The starting design is a 63-residue, three-helix minibinder set against a nuclear transport factor 2 family protein from a Solirubrobacterales bacterium. All structures and outcomes here are computed predictions, with no experimental check.

Target sequence, possibly one domain of the protein: MSEENVNAAMTPPERELIANLQRMFDAYNRGDFDLVGEFVDPDVELVTIDRLTELRGVDEFRAWLEPTTVDTVAAELEQFEVAGNNVLVRHFNRGRGLRSGISHEIHFWAVWTFNEAGLVTRCVGFRDDQEANAREAAGLSE

Starting binder: MEPISPEDKKKLFELMAKYHKEAYSENPDKEKLEKYENEIVEFGKKIGIGDKDVIFFLWRYKD

Helix 3 and the tail after it make much of the contact. Binder F56 rests on target I106 and F108, while binder residues 58 to 62 hydrogen bond along target A63 to T69, largely through backbone atoms. Helix 1 reaches target L52 at one end and T68 and T69 at the other, and helix 2 lies along target R99 to H104. Each variant is compared with the parent sequence, the best design up to that point.

D53L is computed to be about neutral, so the parent sequence stays. In helix 3, the binder's aspartate touches target I49 and R127 and lies near the like charge of target D50. Leucine removes that charge and keeps I49 but loses R127, so gain and loss may cancel.

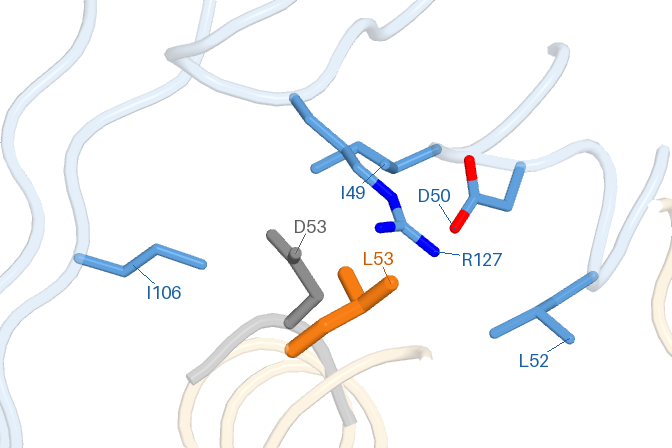
D53L near target I49, D50 and R127, with the old side chain in gray, the new one in orange and target residues in blue. Only one of the repeated predictions is pictured each time, with dashes for its possible hydrogen bonds; only those that persist from model to model count as bonds in the text.

L12W + D53I is disfavored by the calculation. The parent's L12, in helix 1, lies against target L52, but the variant has no reliable placement from which to read new contacts. Tryptophan may be too bulky, or the β-branched isoleucine may suit helix 3 poorly; the two effects cannot be separated.

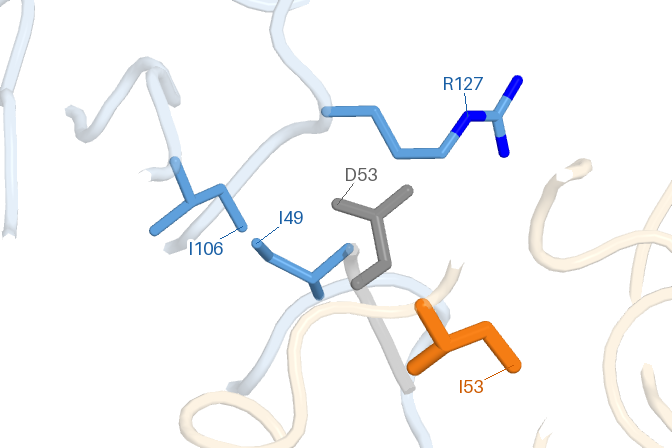
D53I, laid onto the parent's pose, with target I49, I106 and R127.

D53E is computed to be favorable and becomes the parent sequence. Glutamate keeps target I49 and R127, reaches I106 as well, and no longer puts its charge close to D50. Binder K52 also gains a hydrogen bond to the backbone of target E105. Since leucine removed the charge without benefit, the advantage probably lies in easing the repulsion while keeping and extending the packing.

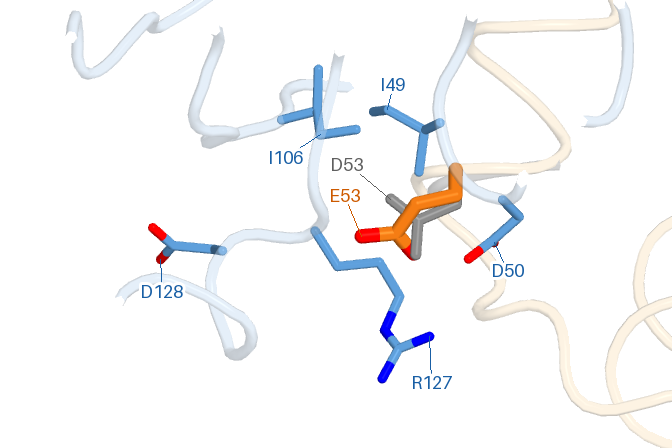
D53E among target I49, D50, I106 and R127.

The calculation strongly disfavors L33K + F56K. In the parent, L33 of helix 2 meets target R99 and S100, and F56 sits on target N93, I106 and F108. The variant finds no dependable pose. One lysine would bring a positive charge beside an arginine and the other would bring one into a largely hydrophobic patch, so either could be responsible.

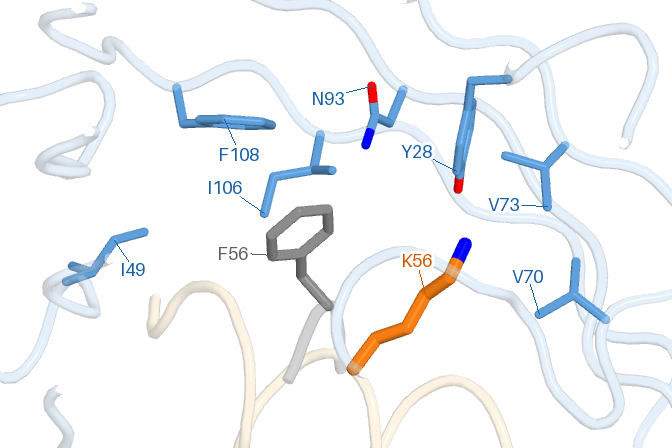
F56K with target I49, N93, I106 and F108.

K9R + P28Q is computed to be unfavorable. Binder K9, in helix 1, hydrogen bonds to the backbone of target R51 in the parent, whereas arginine only grazes target L52. In the loop after that helix, glutamine keeps the proline's contact with target R99 and adds a hydrogen bond to it. The bond from binder K52 to target E105 disappears, however, as does binder L33's contact with target S100. A new hydrogen bond does not guarantee a better design.

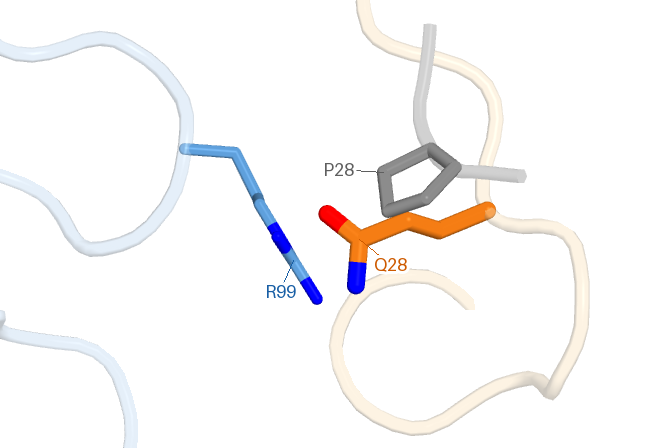
P28Q beside target R99.

F57V is disfavored by the calculation. The phenylalanine in helix 3 spans target L52, T53 and W64, while valine reaches only L52. Binder R60 also loses its bond to the W64 backbone. This site appears to need a side chain with more reach.

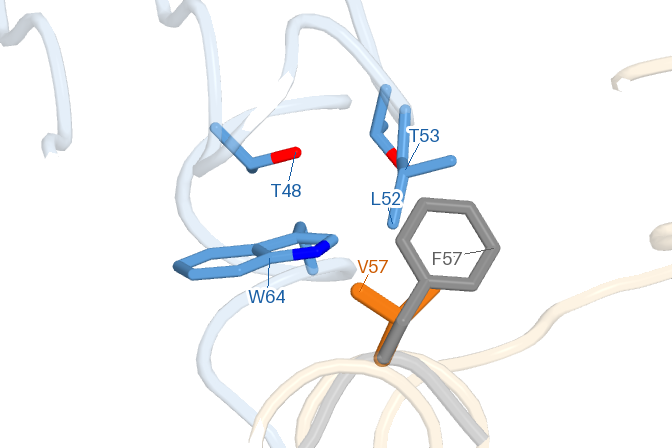
F57V with target T48, L52, T53 and W64.

R60V is computed to be highly unfavorable. At the end of helix 3, the arginine lies against target W64 and hydrogen bonds to both its backbone and target Y28. A short, nonpolar valine cannot supply those bonds, which likely explains why the binder can no longer be placed with confidence.

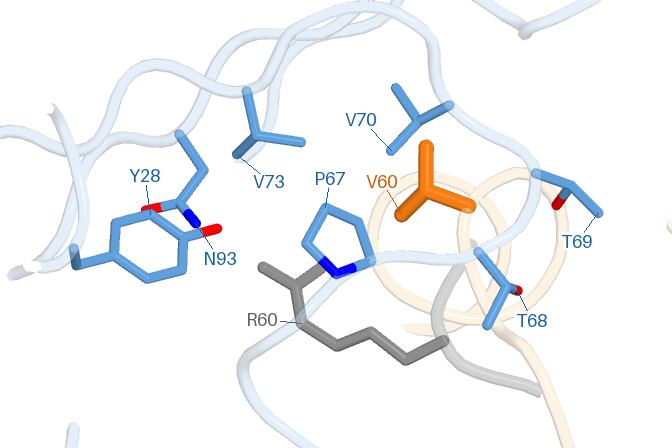
R60V, overlaid on the parent's pose, with target Y28 and P67 to V70.

The calculation heavily disfavors K62V. This lysine in the binder's tail touches target A63 and T68 and hydrogen bonds to the backbone of A63 and E66. With valine the pose is uncertain. A flexible side chain ending in an amine suits exposed backbone carbonyls, and valine has neither the length nor the donor group.

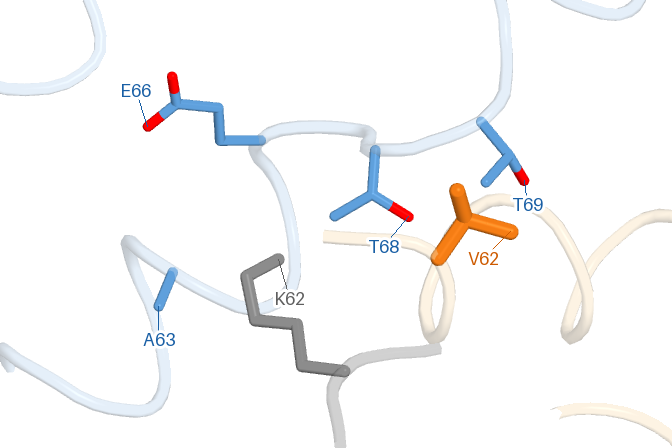
K62V, laid onto the parent's pose, near target A63, E66 and T68.

For L12F + I55L, the computed outcome is very unfavorable. Binder L12 contacts target L52 in the parent, and I55 in helix 3 contacts target H104. Both replacements remain hydrophobic, yet no credible pose emerges. Shape may matter at one or both sites, though the contacts do not show which.

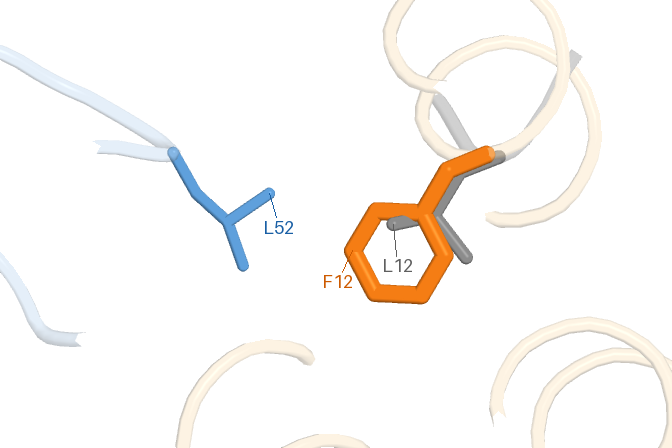
L12F next to target L52.

L58F is computed to be unfavorable. This helix 3 position hydrogen bonds to target T69 through its backbone, and phenylalanine keeps the bond while adding side-chain contact with T69. Elsewhere, binder F56 loses target N93 and binder K52 loses its bond to target E105. The larger ring may nudge the helix out of its preferred seat.

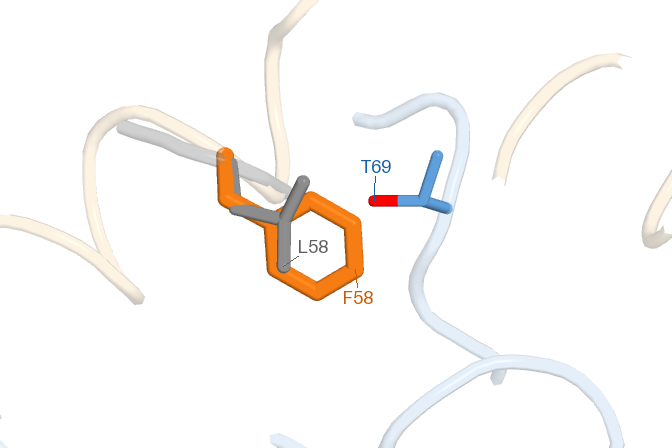
L58F beside target T69.

I49W is strongly disfavored by the calculation. The binder's I49, in the loop before helix 3, leans on target L52. Tryptophan leaves the binding mode unresolved, perhaps because its large ring crowds the target or the binder's own fold.

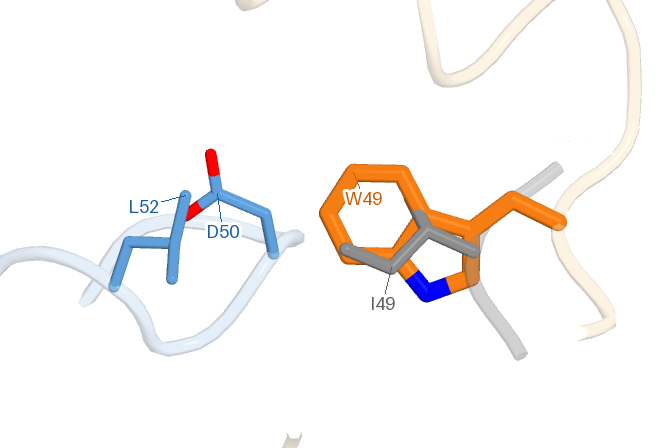
Binder mutation I49W with target D50 and L52.

Y24H + E37K is computed to be very unfavorable. At the end of helix 1, Y24 hydrogen bonds to the backbone of target T68 and touches T68, T69 and L98. In helix 2, E37 hydrogen bonds to target H104. The variant has no trustworthy pose. Histidine is shorter than tyrosine and lysine reverses the glutamate's charge, so both bonds are at risk and neither mutation can be singled out.

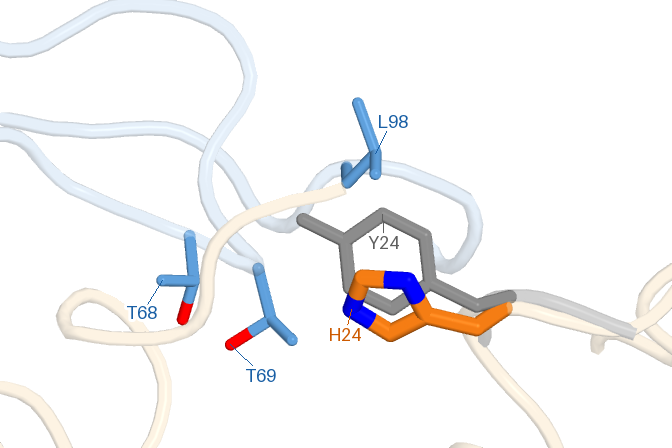
Y24H, superposed on the parent's pose, with target T68, T69 and L98.

The calculation disfavors K62E. Glutamate still touches target T68, but it cannot donate the lysine's hydrogen bonds to the backbone of target A63 and E66. The backbone bonds from binder L58 to target T69 and from binder Y61 to target T68 go too, suggesting that the lysine helps hold this whole stretch in place.

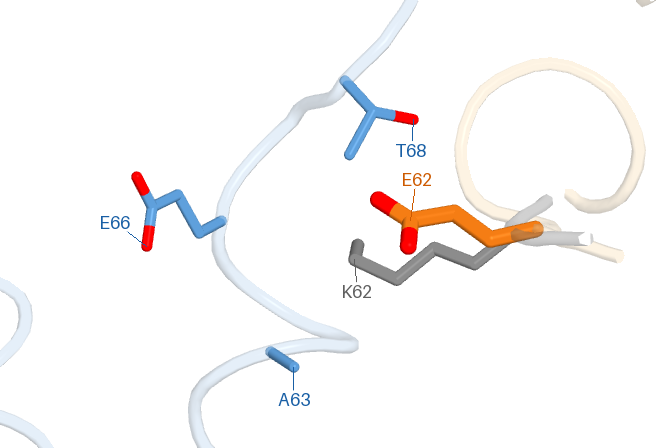
K62E with target A63, E66 and T68.

F57R is favored by the calculation and joins D53E in the parent sequence. Arginine keeps the phenylalanine's packing against target L52 and W64, and adds hydrogen bonds to target T48 and T53 and a salt bridge with D50. The site is partly hydrophobic and partly polar, which seems to suit a long aliphatic stem with a charged tip. Valine offered neither the reach nor the polar group.

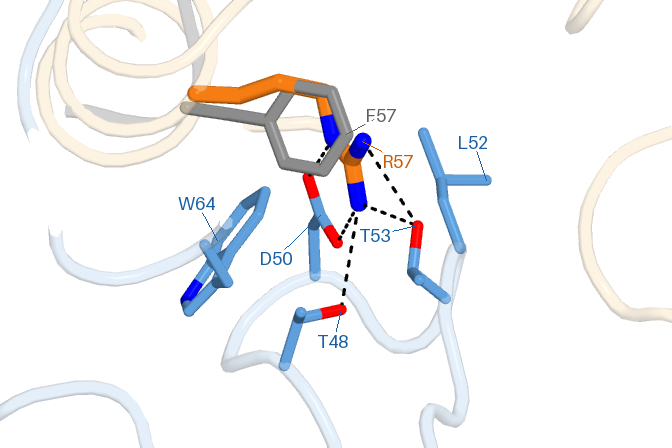
F57R among target T48, D50, L52, T53 and W64.

E34Q makes essentially no computed difference and is not kept. Both side chains rest on target I102 from helix 2. The contact probably depends on their shared shape, with the charge mattering little.

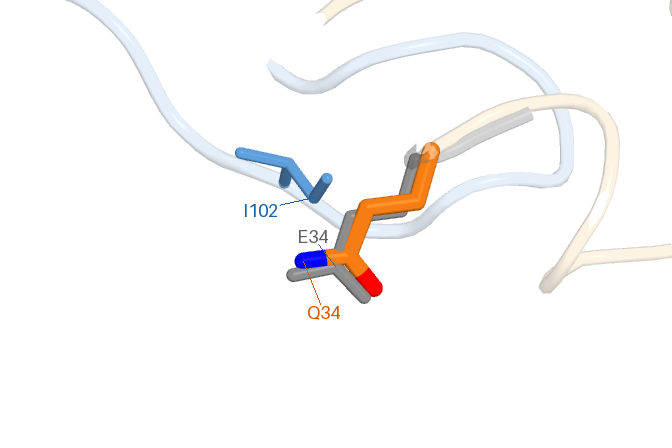
E34Q beside target I102.

I55E is computed to be highly unfavorable, even as a single mutation. The isoleucine packs against target H104, and with glutamate the binder has no well-defined position. Although histidine can pair with an acid, this spot seems to need nonpolar packing, and binder E37 already provides an acidic partner.

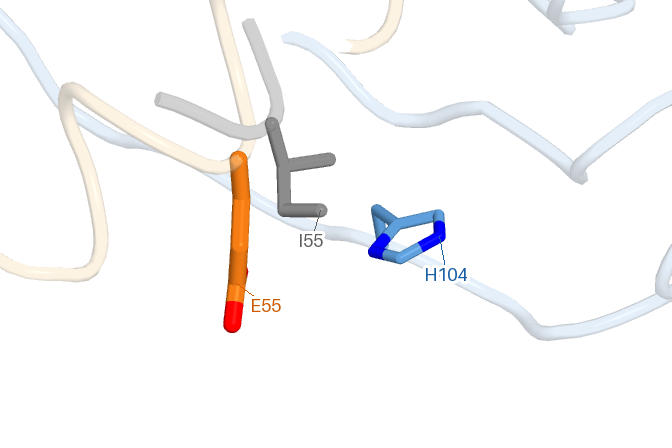
I55E next to target H104.

K62Y is strongly disfavored by the calculation. Tyrosine loses the lysine's bonds to target A63 and E66 and makes no stable target contact of its own. The binder shifts: its L12 and F13 meet target L52, its Y19 and H20 leave target T69, and its Y24 loses the bond to target T68. A rigid ring apparently cannot stand in for the flexible amine any more than valine or glutamate could.

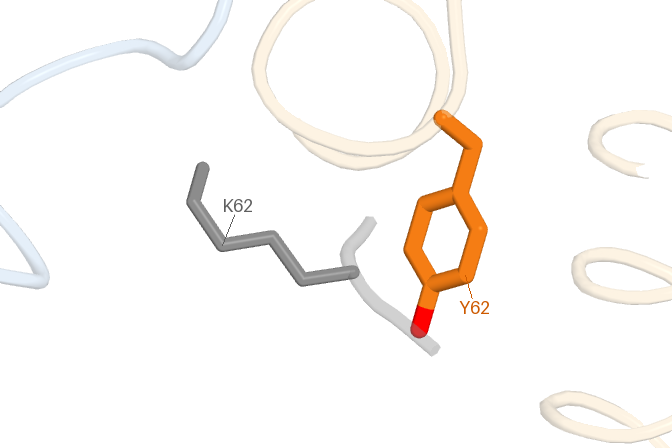
K62Y, with the parent binder laid onto the variant's pose and no target residue near enough to draw.

P28A + Y61H is computed to be favorable, and both mutations enter the parent sequence. Alanine keeps the proline's contact with target R99, and histidine in the tail keeps the tyrosine's backbone bond to target T68. The differences lie nearby: binder A23 and Y24 gain contact with target T69 and the backbone of binder S25 bonds to target R99, while binder W59 loses its backbone bond to T69. Removing proline may let the loop settle closer, but neither mutation is tested alone.

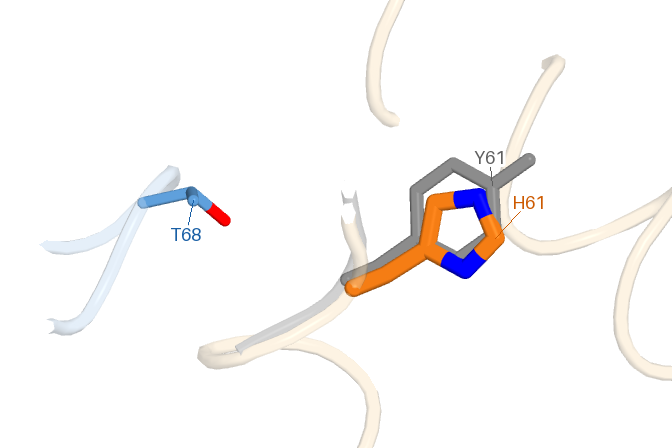
Y61H beside target T68.

The best design overall is P28A + D53E + F57R + Y61H. The calculation strongly favors it over the start and predicts its interface with confidence.

Final binder: MEPISPEDKKKLFELMAKYHKEAYSENADKEKLEKYENEIVEFGKKIGIGDKEVIFRLWRHKD

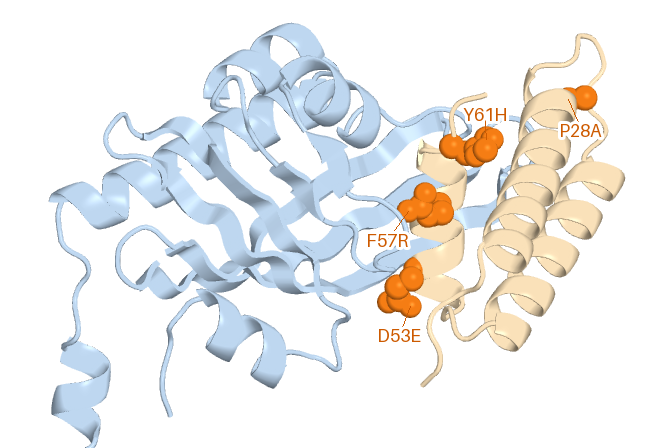
The final complex, with the target in pale blue, the binder in pale orange and the side chains that differ from the start as orange spheres.

Against this target, the predictions favor a binder anchored by helix 3 and its tail. Binder residues 58, 59 and 61 use their backbone to bond with target T68 and T69, and W59 packs against target V70 and H104. Long, positive hydrogen bond donors are preferred at three binder positions: R57 for target T48, D50 and T53, R60 for target Y28 and W64, and K62 for the backbone of target A63 and E66. Position 53 does best with glutamate, which reaches target I106 and R127 without crowding D50.

The predictions also favor keeping compact hydrophobic residues at binder positions 49 and 55, against target L52 and H104, and leucine at 58. Binder L12, Y24, L33, E37 and F56 are sensible to retain, although they were changed only in pairs. Position 34 accepts glutamate or glutamine, and A28 and H61 are supported only together. The changes to avoid are valine at 57 or 60, loss of the lysine at 62, an acid at 55, and large aromatic rings at 49, 58 and possibly 12.